Engineer: The target is bacterial uL22, a protein of the large ribosomal subunit. Its sequence is MAARAIARFVRLGPRKVGRVLDLIRGKGILEAYQILKFTRRRATKAVENVLKSAVANTRTPGDEPNLYIAETYVGGGPVLKRMRPRAMGRAAIYKRKTCHIYIVVESRKVSARR

The starting binder, a nanobody, is EVQLVESGGGVVQPGGSLRLSCAASGFTGSILLEYWYRQAAGIERELIASINSYGRTRYVDSVKGRFTISRDNSENTMYLQMNSLRAEDTGLYYCAALVRPRSTGPIWEYWGQGTLVTVSS

Predicted complex (target, then binder):
């Protein structure tokens, strides 16, 4: 019924990923795919790939219209240090943020308890 | 193998109408999202409309009010009704879909070959 996916060590800052996750949180997966297709941001592809993986982990064929994004989370990952050559033999250190992306999908038909 | 086949393109005068079709076949799983792109000469491909299997539609501003996307679930066929056509609508129109080809497992994107729409006076 529920399924999840995690992408770890994504080379994107958690803030940028979080903004894309905010667009789709709580949406049905079919609407979420539409939103992502019309969203032109670098983080969008990473979020789309995690969503595809979460949906692929479901075992309920044909249930896609009832699936929705129940949980999303982005966690900070390690900061990667990169060196770039500079004048006079010095190197500058640049920091590149990473993150972890979590998406859980669930079936809406379970939410009807009464 | 999953196939998408467009039809219905042609030559039409400004202000005219055309209806494009995209028939999907070659899978036992499900279609998650279908959409139309168009490409004019020398320009990048543009996403213009989408419909999901729930029936929810989205459009870019340049076609809102003029184009209507719809689907026939029983025939796995998507349509694009194009009204009030303008010269700038000229281009090659592609259908595309996110499909789960088997009952479970991964989702892939598939593309049709395109159908040409020419709007000229």
């Amino acid at each position: 019924m529920a399924a999840r996916a995690i992408a770890r060590f994504v080379r994107l800052g958690p803030r940028k990923v979080g903004r894309v996750l905010d667009l789709i949180r709580g949406k049905g997966i079919l609407e979420a795919y539409q939103i992502l297709k019309f969203t032109r941001r670098r983080a969008t592809k990473a979020v789309e790939n995690v969503l595809k993986s979460a949906v692929a982990n479901t075992r309920t064929p044909g249930d896609e219209p009832n699936l929705y994004i129940a949980e999303t989370y982005v966690g900070g990952g390690p900061v990667l240090k990169r060196m770039r050559p500079r004048a006079m033999g010095r190197a500058a250190i640049y920091k590149r943020k990473t993150c972890h992306i979590y998406i859980v999908v669930e079936s809406r038909k379970v939410s009807a308890r009464r | 193998e999953v196939q998408l086949v467009e039809s219905g393109g042609g030559v039409v005068q400004p202000g005219g109408s055309l209806r494009l079709s995209c028939a999907a076949s070659g899978f036992t799983g499900s279609i998650l999202l279908e959409y139309w792109y168009r490409q004019a000469a020398g320009i990048e491909r543009e996403l213009i409309a989408s419909i999901n299997s729930y029936g929810r539609t989205r459009y870019v501003d340049s076609v809102k009010g003029r184009f209507t996307i719809s689907r026939d679930n029983s025939e796995n066929t998507m349509y694009l009704q194009m009204n009030s056509l303008r010269a700038e609508d000229t281009g090659l129109y592609y259908c595309a879909a996110l499909v789960r080809p088997r009952s479970t497992g991964p989702i892939w994107e598939y593309w049709g070959q395109g159908t040409l729409v020419t709007v000229s006076s």

Where do they meet?

Analyst: At a largely helical site, including target L30, Y33, Q34, K37, F38, V55 and E64, plus the loop from R59 to G62. All structures and outcomes here are computed, with no binding measurements involved. Numbering runs sequentially along each chain, without an antibody scheme.

Engineer: Take binder changes G29V and R56Y. G29 in CDR1 has no steady contact, while the backbone of R56 in CDR2 hydrogen-bonds to target Q34. What happens?

Analyst: Predicted binding is about the same. V29 grazes target P61, and Y56 keeps the backbone bond, which needs no particular side chain. The start remains the parent sequence, the best so far, on which each design is built.

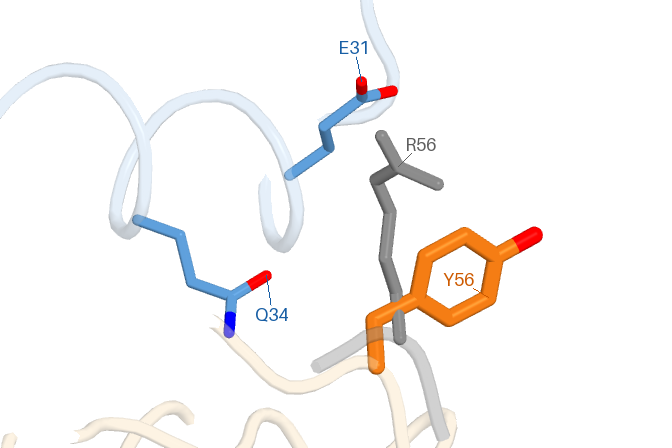
Binder change R56Y beside target E31 and Q34, with the old side chain gray, the new one orange and target residues blue. Throughout, dashed lines are the polar contacts of just the one model drawn; the text goes by what most predictions agree on, which may be fewer bonds.

Engineer: Binder Y54 in CDR2 rests against target L30 and P65. What about Y54W?

Analyst: It is predicted to be harmless, without gain, and is not kept. The larger ring meets the same partners.

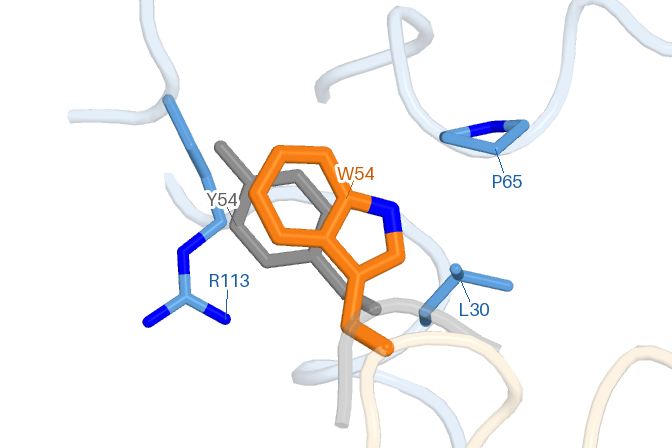
Y54W beside target L30 and P65.

Engineer: And S50N with S103I? Binder S50 in CDR2 hydrogen-bonds to target Q34 and touches F38, while S103 in CDR3 lies against target P61.

Analyst: Expected affinity hardly moves, so the parent sequence stays. N50, still fairly small and polar, keeps both partners, while I103 only brushes target P61.

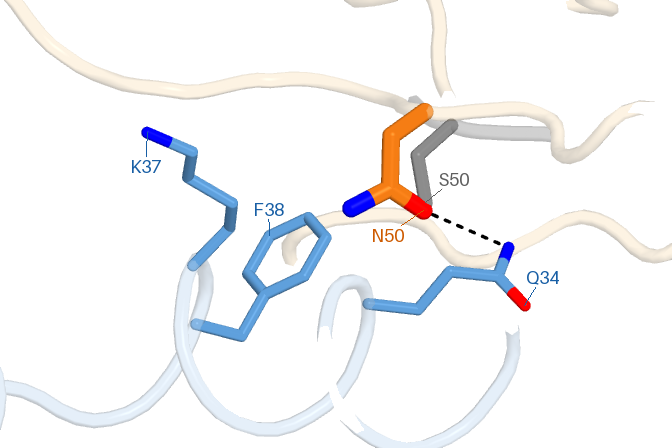
S50N beside target Q34 and F38.

Engineer: Binder R58 in CDR2 lies against target Q34 and F38, and P106 in CDR3 grazes target A56. What do R58L and P106K do?

Analyst: They are expected to enhance affinity, and both enter the parent sequence. L58 keeps the same partners, and K106 has no steady contact. Leucine may suit the nonpolar ring of target F38 better, but neither change is isolated.

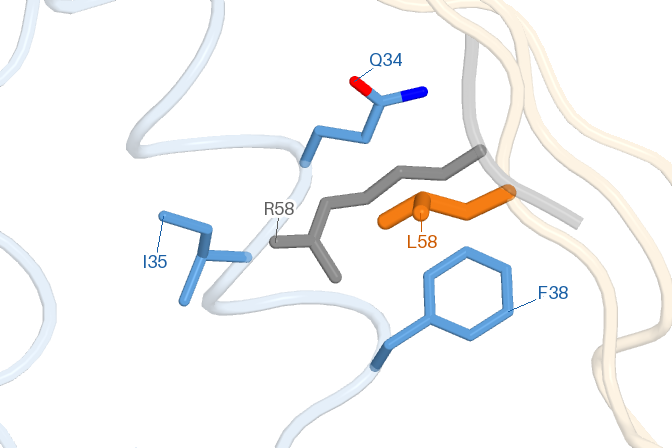
R58L beside target Q34 and F38.

Engineer: Consider Y35F with R100K. Binder Y35 in CDR1 touches and hydrogen-bonds to target K37. R100 in CDR3 hydrogen-bonds to target T58 and the V55 backbone, touches P61 and forms a salt bridge with E64.

Analyst: Predicted binding is weaker. F35 touches target K37 without the hydrogen bond, and K100 retains only target E64. Lysine probably cannot replace arginine's branched array of hydrogen-bond donors, though either change could contribute.

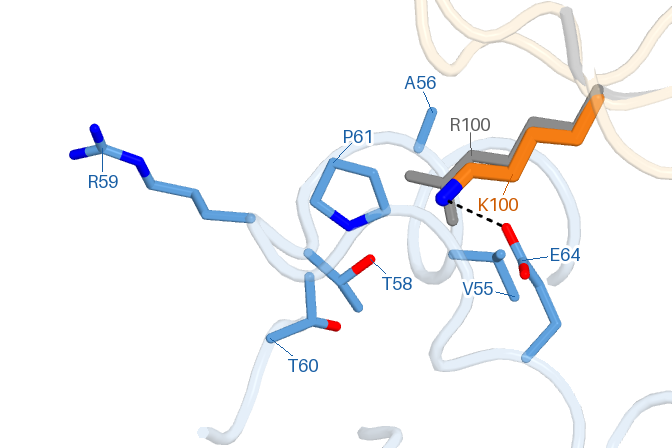
R100K beside target V55, T58 and E64.

Engineer: Binder L32 in CDR1 nestles among target L30, Y33 and E64. How does L32Y fare?

Analyst: It underperforms in silico. Y32 keeps those partners, reaches target V55 and hydrogen-bonds to E64, so the contacts do not explain the loss.

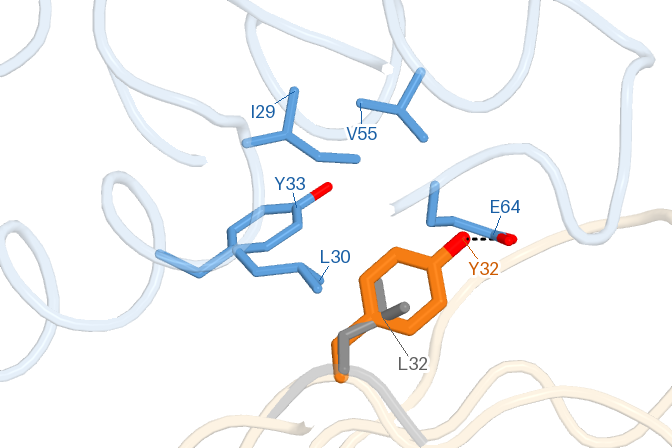
L32Y beside target L30, Y33, V55 and E64.

Engineer: What about L33W with R102T? Binder L33 in CDR1 sits against target Y33, Q34 and K37, and R102 in CDR3 skims target P61.

Analyst: Predicted binding is far weaker, with no reliable bound arrangement. Tryptophan may be too bulky against this helix, though R102T could share the blame.

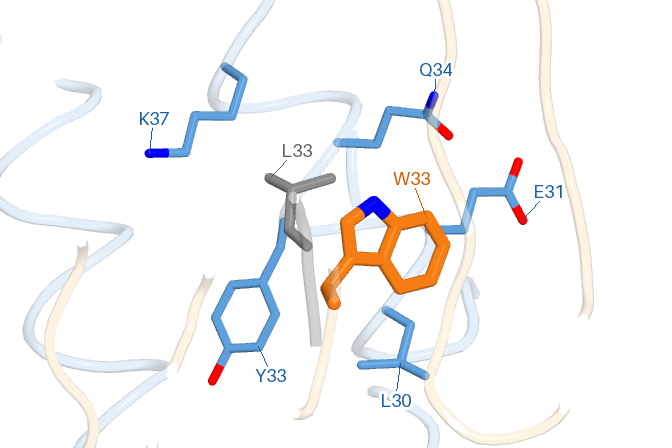
L33W beside target Y33, Q34 and K37.

Engineer: And L58W with G105N? Binder L58 touches target Q34 and F38, while G105 in CDR3 just reaches target A56.

Analyst: The pair is expected to reduce affinity. N105 gains target R59 and P61, but W58 loses target Q34. The large ring may fit less well, although the two effects cannot be separated.

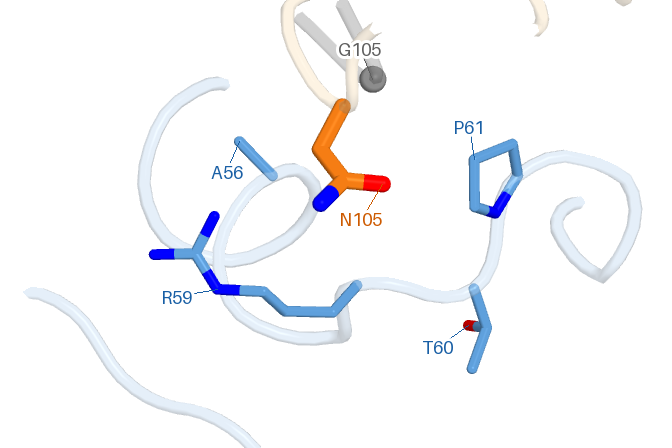
G105N beside target A56, R59 and P61.

Engineer: In the parent sequence, Y54 touches target L30 and P65 and hydrogen-bonds to the P65 backbone. What does Y54T do?

Analyst: It outperforms in silico and is carried forward. T54 only brushes target L30. Elsewhere, binder R100 gains a bond to the target T60 backbone, and binder L32 loses target Y33. A smaller residue may let the binder settle differently, but the contacts give no clear explanation.

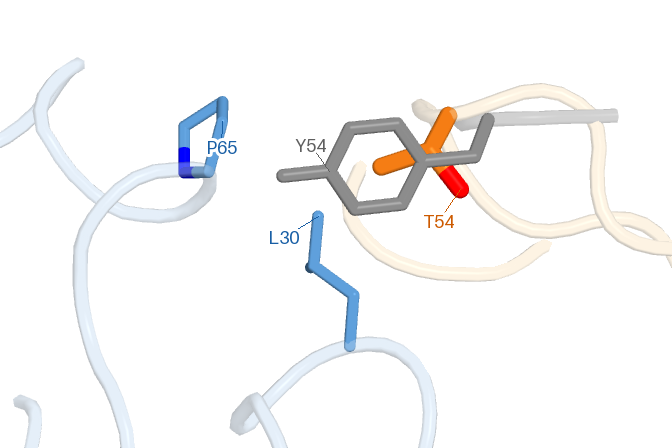
Y54T beside target L30 and P65.

Engineer: How about I51D with R100I? Binder I51 in CDR2 grazes target Q34, while R100 bonds to target T58, E64 and the backbones of V55, A56 and T60.

Analyst: The pair is predicted to be very harmful. D51 still grazes target Q34, and I100 merely touches target E64. Losing arginine's polar network is a likely cause, though a charge at 51 might also disturb the nanobody's fold.

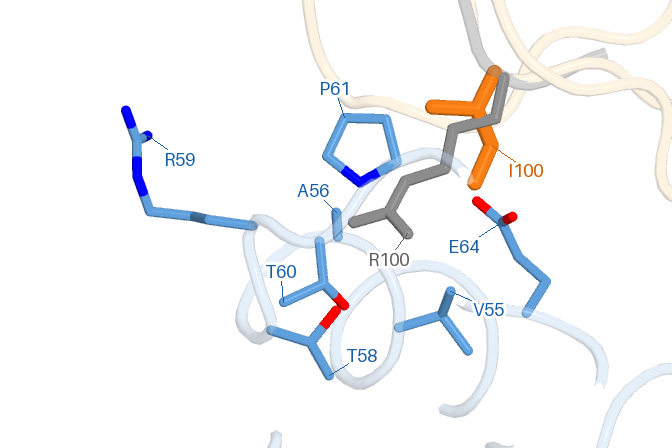
R100I beside target V55, T58, T60 and E64.

Engineer: Binder S50 hydrogen-bonds to target Q34 and touches F38. What follows from S50Y?

Analyst: Expected affinity falls sharply, and the binder has no dependable placement. Since asparagine is tolerated here, the space probably takes small polar residues but not a large ring.

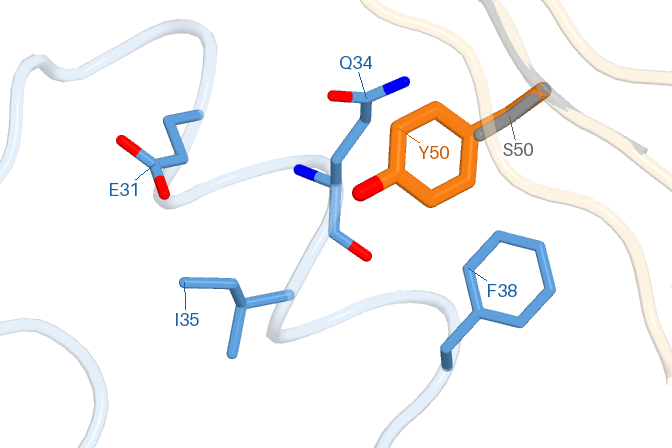
S50Y laid onto the parent sequence's pose, beside target Q34 and F38.

Engineer: Binder E109 in CDR3 forms a salt bridge with target K37. What about E109R?

Analyst: It underperforms badly in silico, yielding no trustworthy complex. Reversing the charge probably turns attraction to that lysine into repulsion.

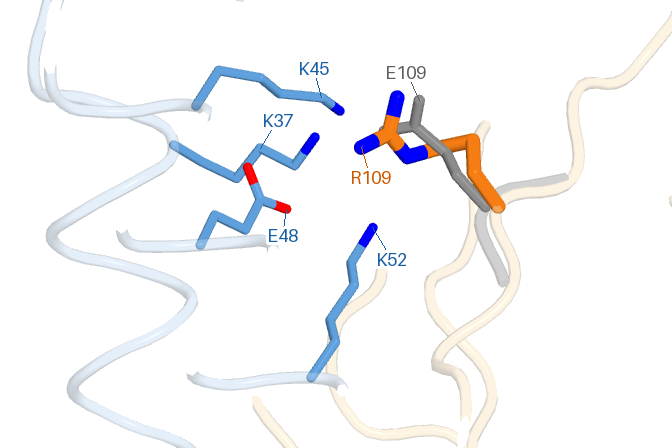
E109R laid onto the parent sequence's pose, beside target K37.

Engineer: And Y35W with P101D? Binder Y35 touches and hydrogen-bonds to target K37, while P101 in CDR3 has no steady partner.

Analyst: Predicted binding is stronger, and both join the parent sequence. W35 lies against target K37 without the hydrogen bond, and D101 skims target P61. A broader ring may cover the lysine better, but the credit could belong to either change.

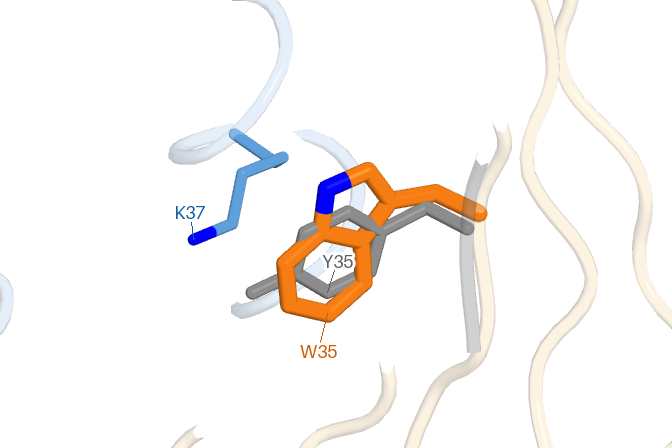
Y35W beside target K37.

Engineer: Take R100S with E109L. Binder R100 bonds to target V55, T58, T60 and E64, and E109 pairs with target K37.

Analyst: They are expected to reduce affinity greatly, and no convincing pose emerges. Neither new residue can form a salt bridge, so two anchors are probably lost together.

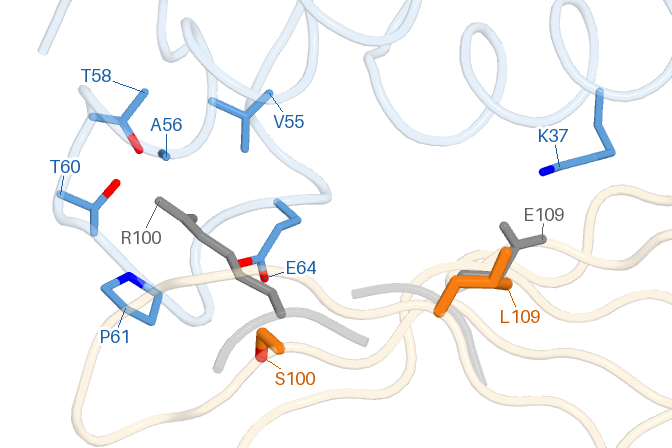
R100S and E109L laid onto the parent sequence's pose, beside target K37, T58 and E64.

Engineer: What about L58I and Y59W in CDR2? Binder L58 rests on target Q34 and F38, and Y59 brushes that same F38.

Analyst: The design ties in silico and is not kept. I58, similar in size and chemistry to leucine, holds both partners, while W59 makes no steady contact.

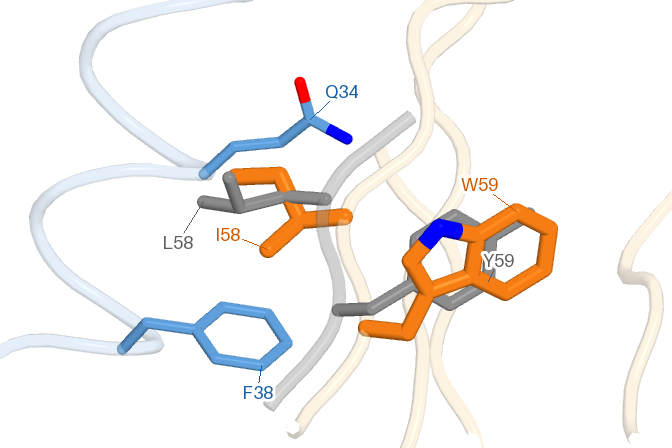
L58I and Y59W beside target Q34 and F38.

Engineer: And R56A with E109Q? Binder R56 now has a salt bridge to target E31 alongside its backbone bond to Q34, and E109 pairs with target K37.

Analyst: Predicted binding is much weaker, with no reliable pose. Glutamine has glutamate's shape without its charge, so the lost attraction to target K37 is a plausible cause, though R56A may contribute.

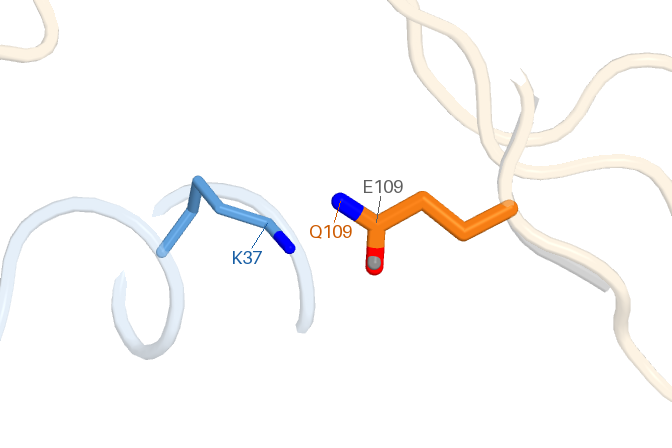
E109Q laid onto the parent sequence's pose, beside target K37.

Engineer: How do R56E and Y59V fare? Binder R56 engages target E31 and Q34, and Y59 grazes target F38.

Analyst: They are predicted to be harmless, and the parent sequence stays. E56 keeps the backbone bond despite the like charge of target E31 nearby, V59 has no steady contact, and binder L98 gains target K52. The bridge at 56 thus looks dispensable, which points toward E109Q in the previous design.

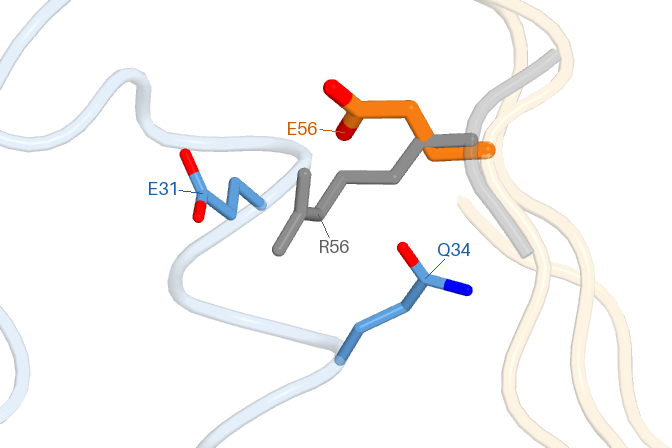
R56E beside target E31 and Q34.

Engineer: Which design is best overall?

Analyst: The one carrying Y35W, Y54T, R58L, P101D and P106K: EVQLVESGGGVVQPGGSLRLSCAASGFTGSILLEWWYRQAAGIERELIASINSTGRTLYVDSVKGRFTISRDNSENTMYLQMNSLRAEDTGLYYCAALVRDRSTGKIWEYWGQGTLVTVSS

It far outperforms the start in silico, and its predicted interface is moderately confident.

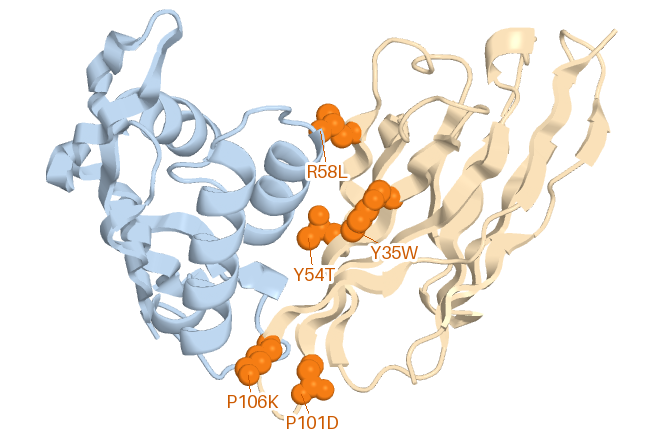
The final complex, with the target pale blue, the binder pale orange and side chains that differ from the start as orange spheres.

Engineer: What does this target want from a binder?

Analyst: The predictions favor two charged anchors: arginine at binder position 100, reaching target E64, T58 and nearby backbone, and glutamate at 109, facing target K37. Against the helix bearing target L30 to F38, they favor binder leucines at 32 and 33, a small polar residue at 50, and leucine or isoleucine at 58. Threonine is preferred to a large ring at 54, and tryptophan suits 35, at least alongside D101. Binder L47, N52 and I107 also line the modelled interface but are untested.

Positions 56 and 59 appear permissive. The predictions argue against replacing either anchor, against tyrosine at 32 or 50, and, less certainly because the changes come in pairs, against tryptophan at 33 or 58.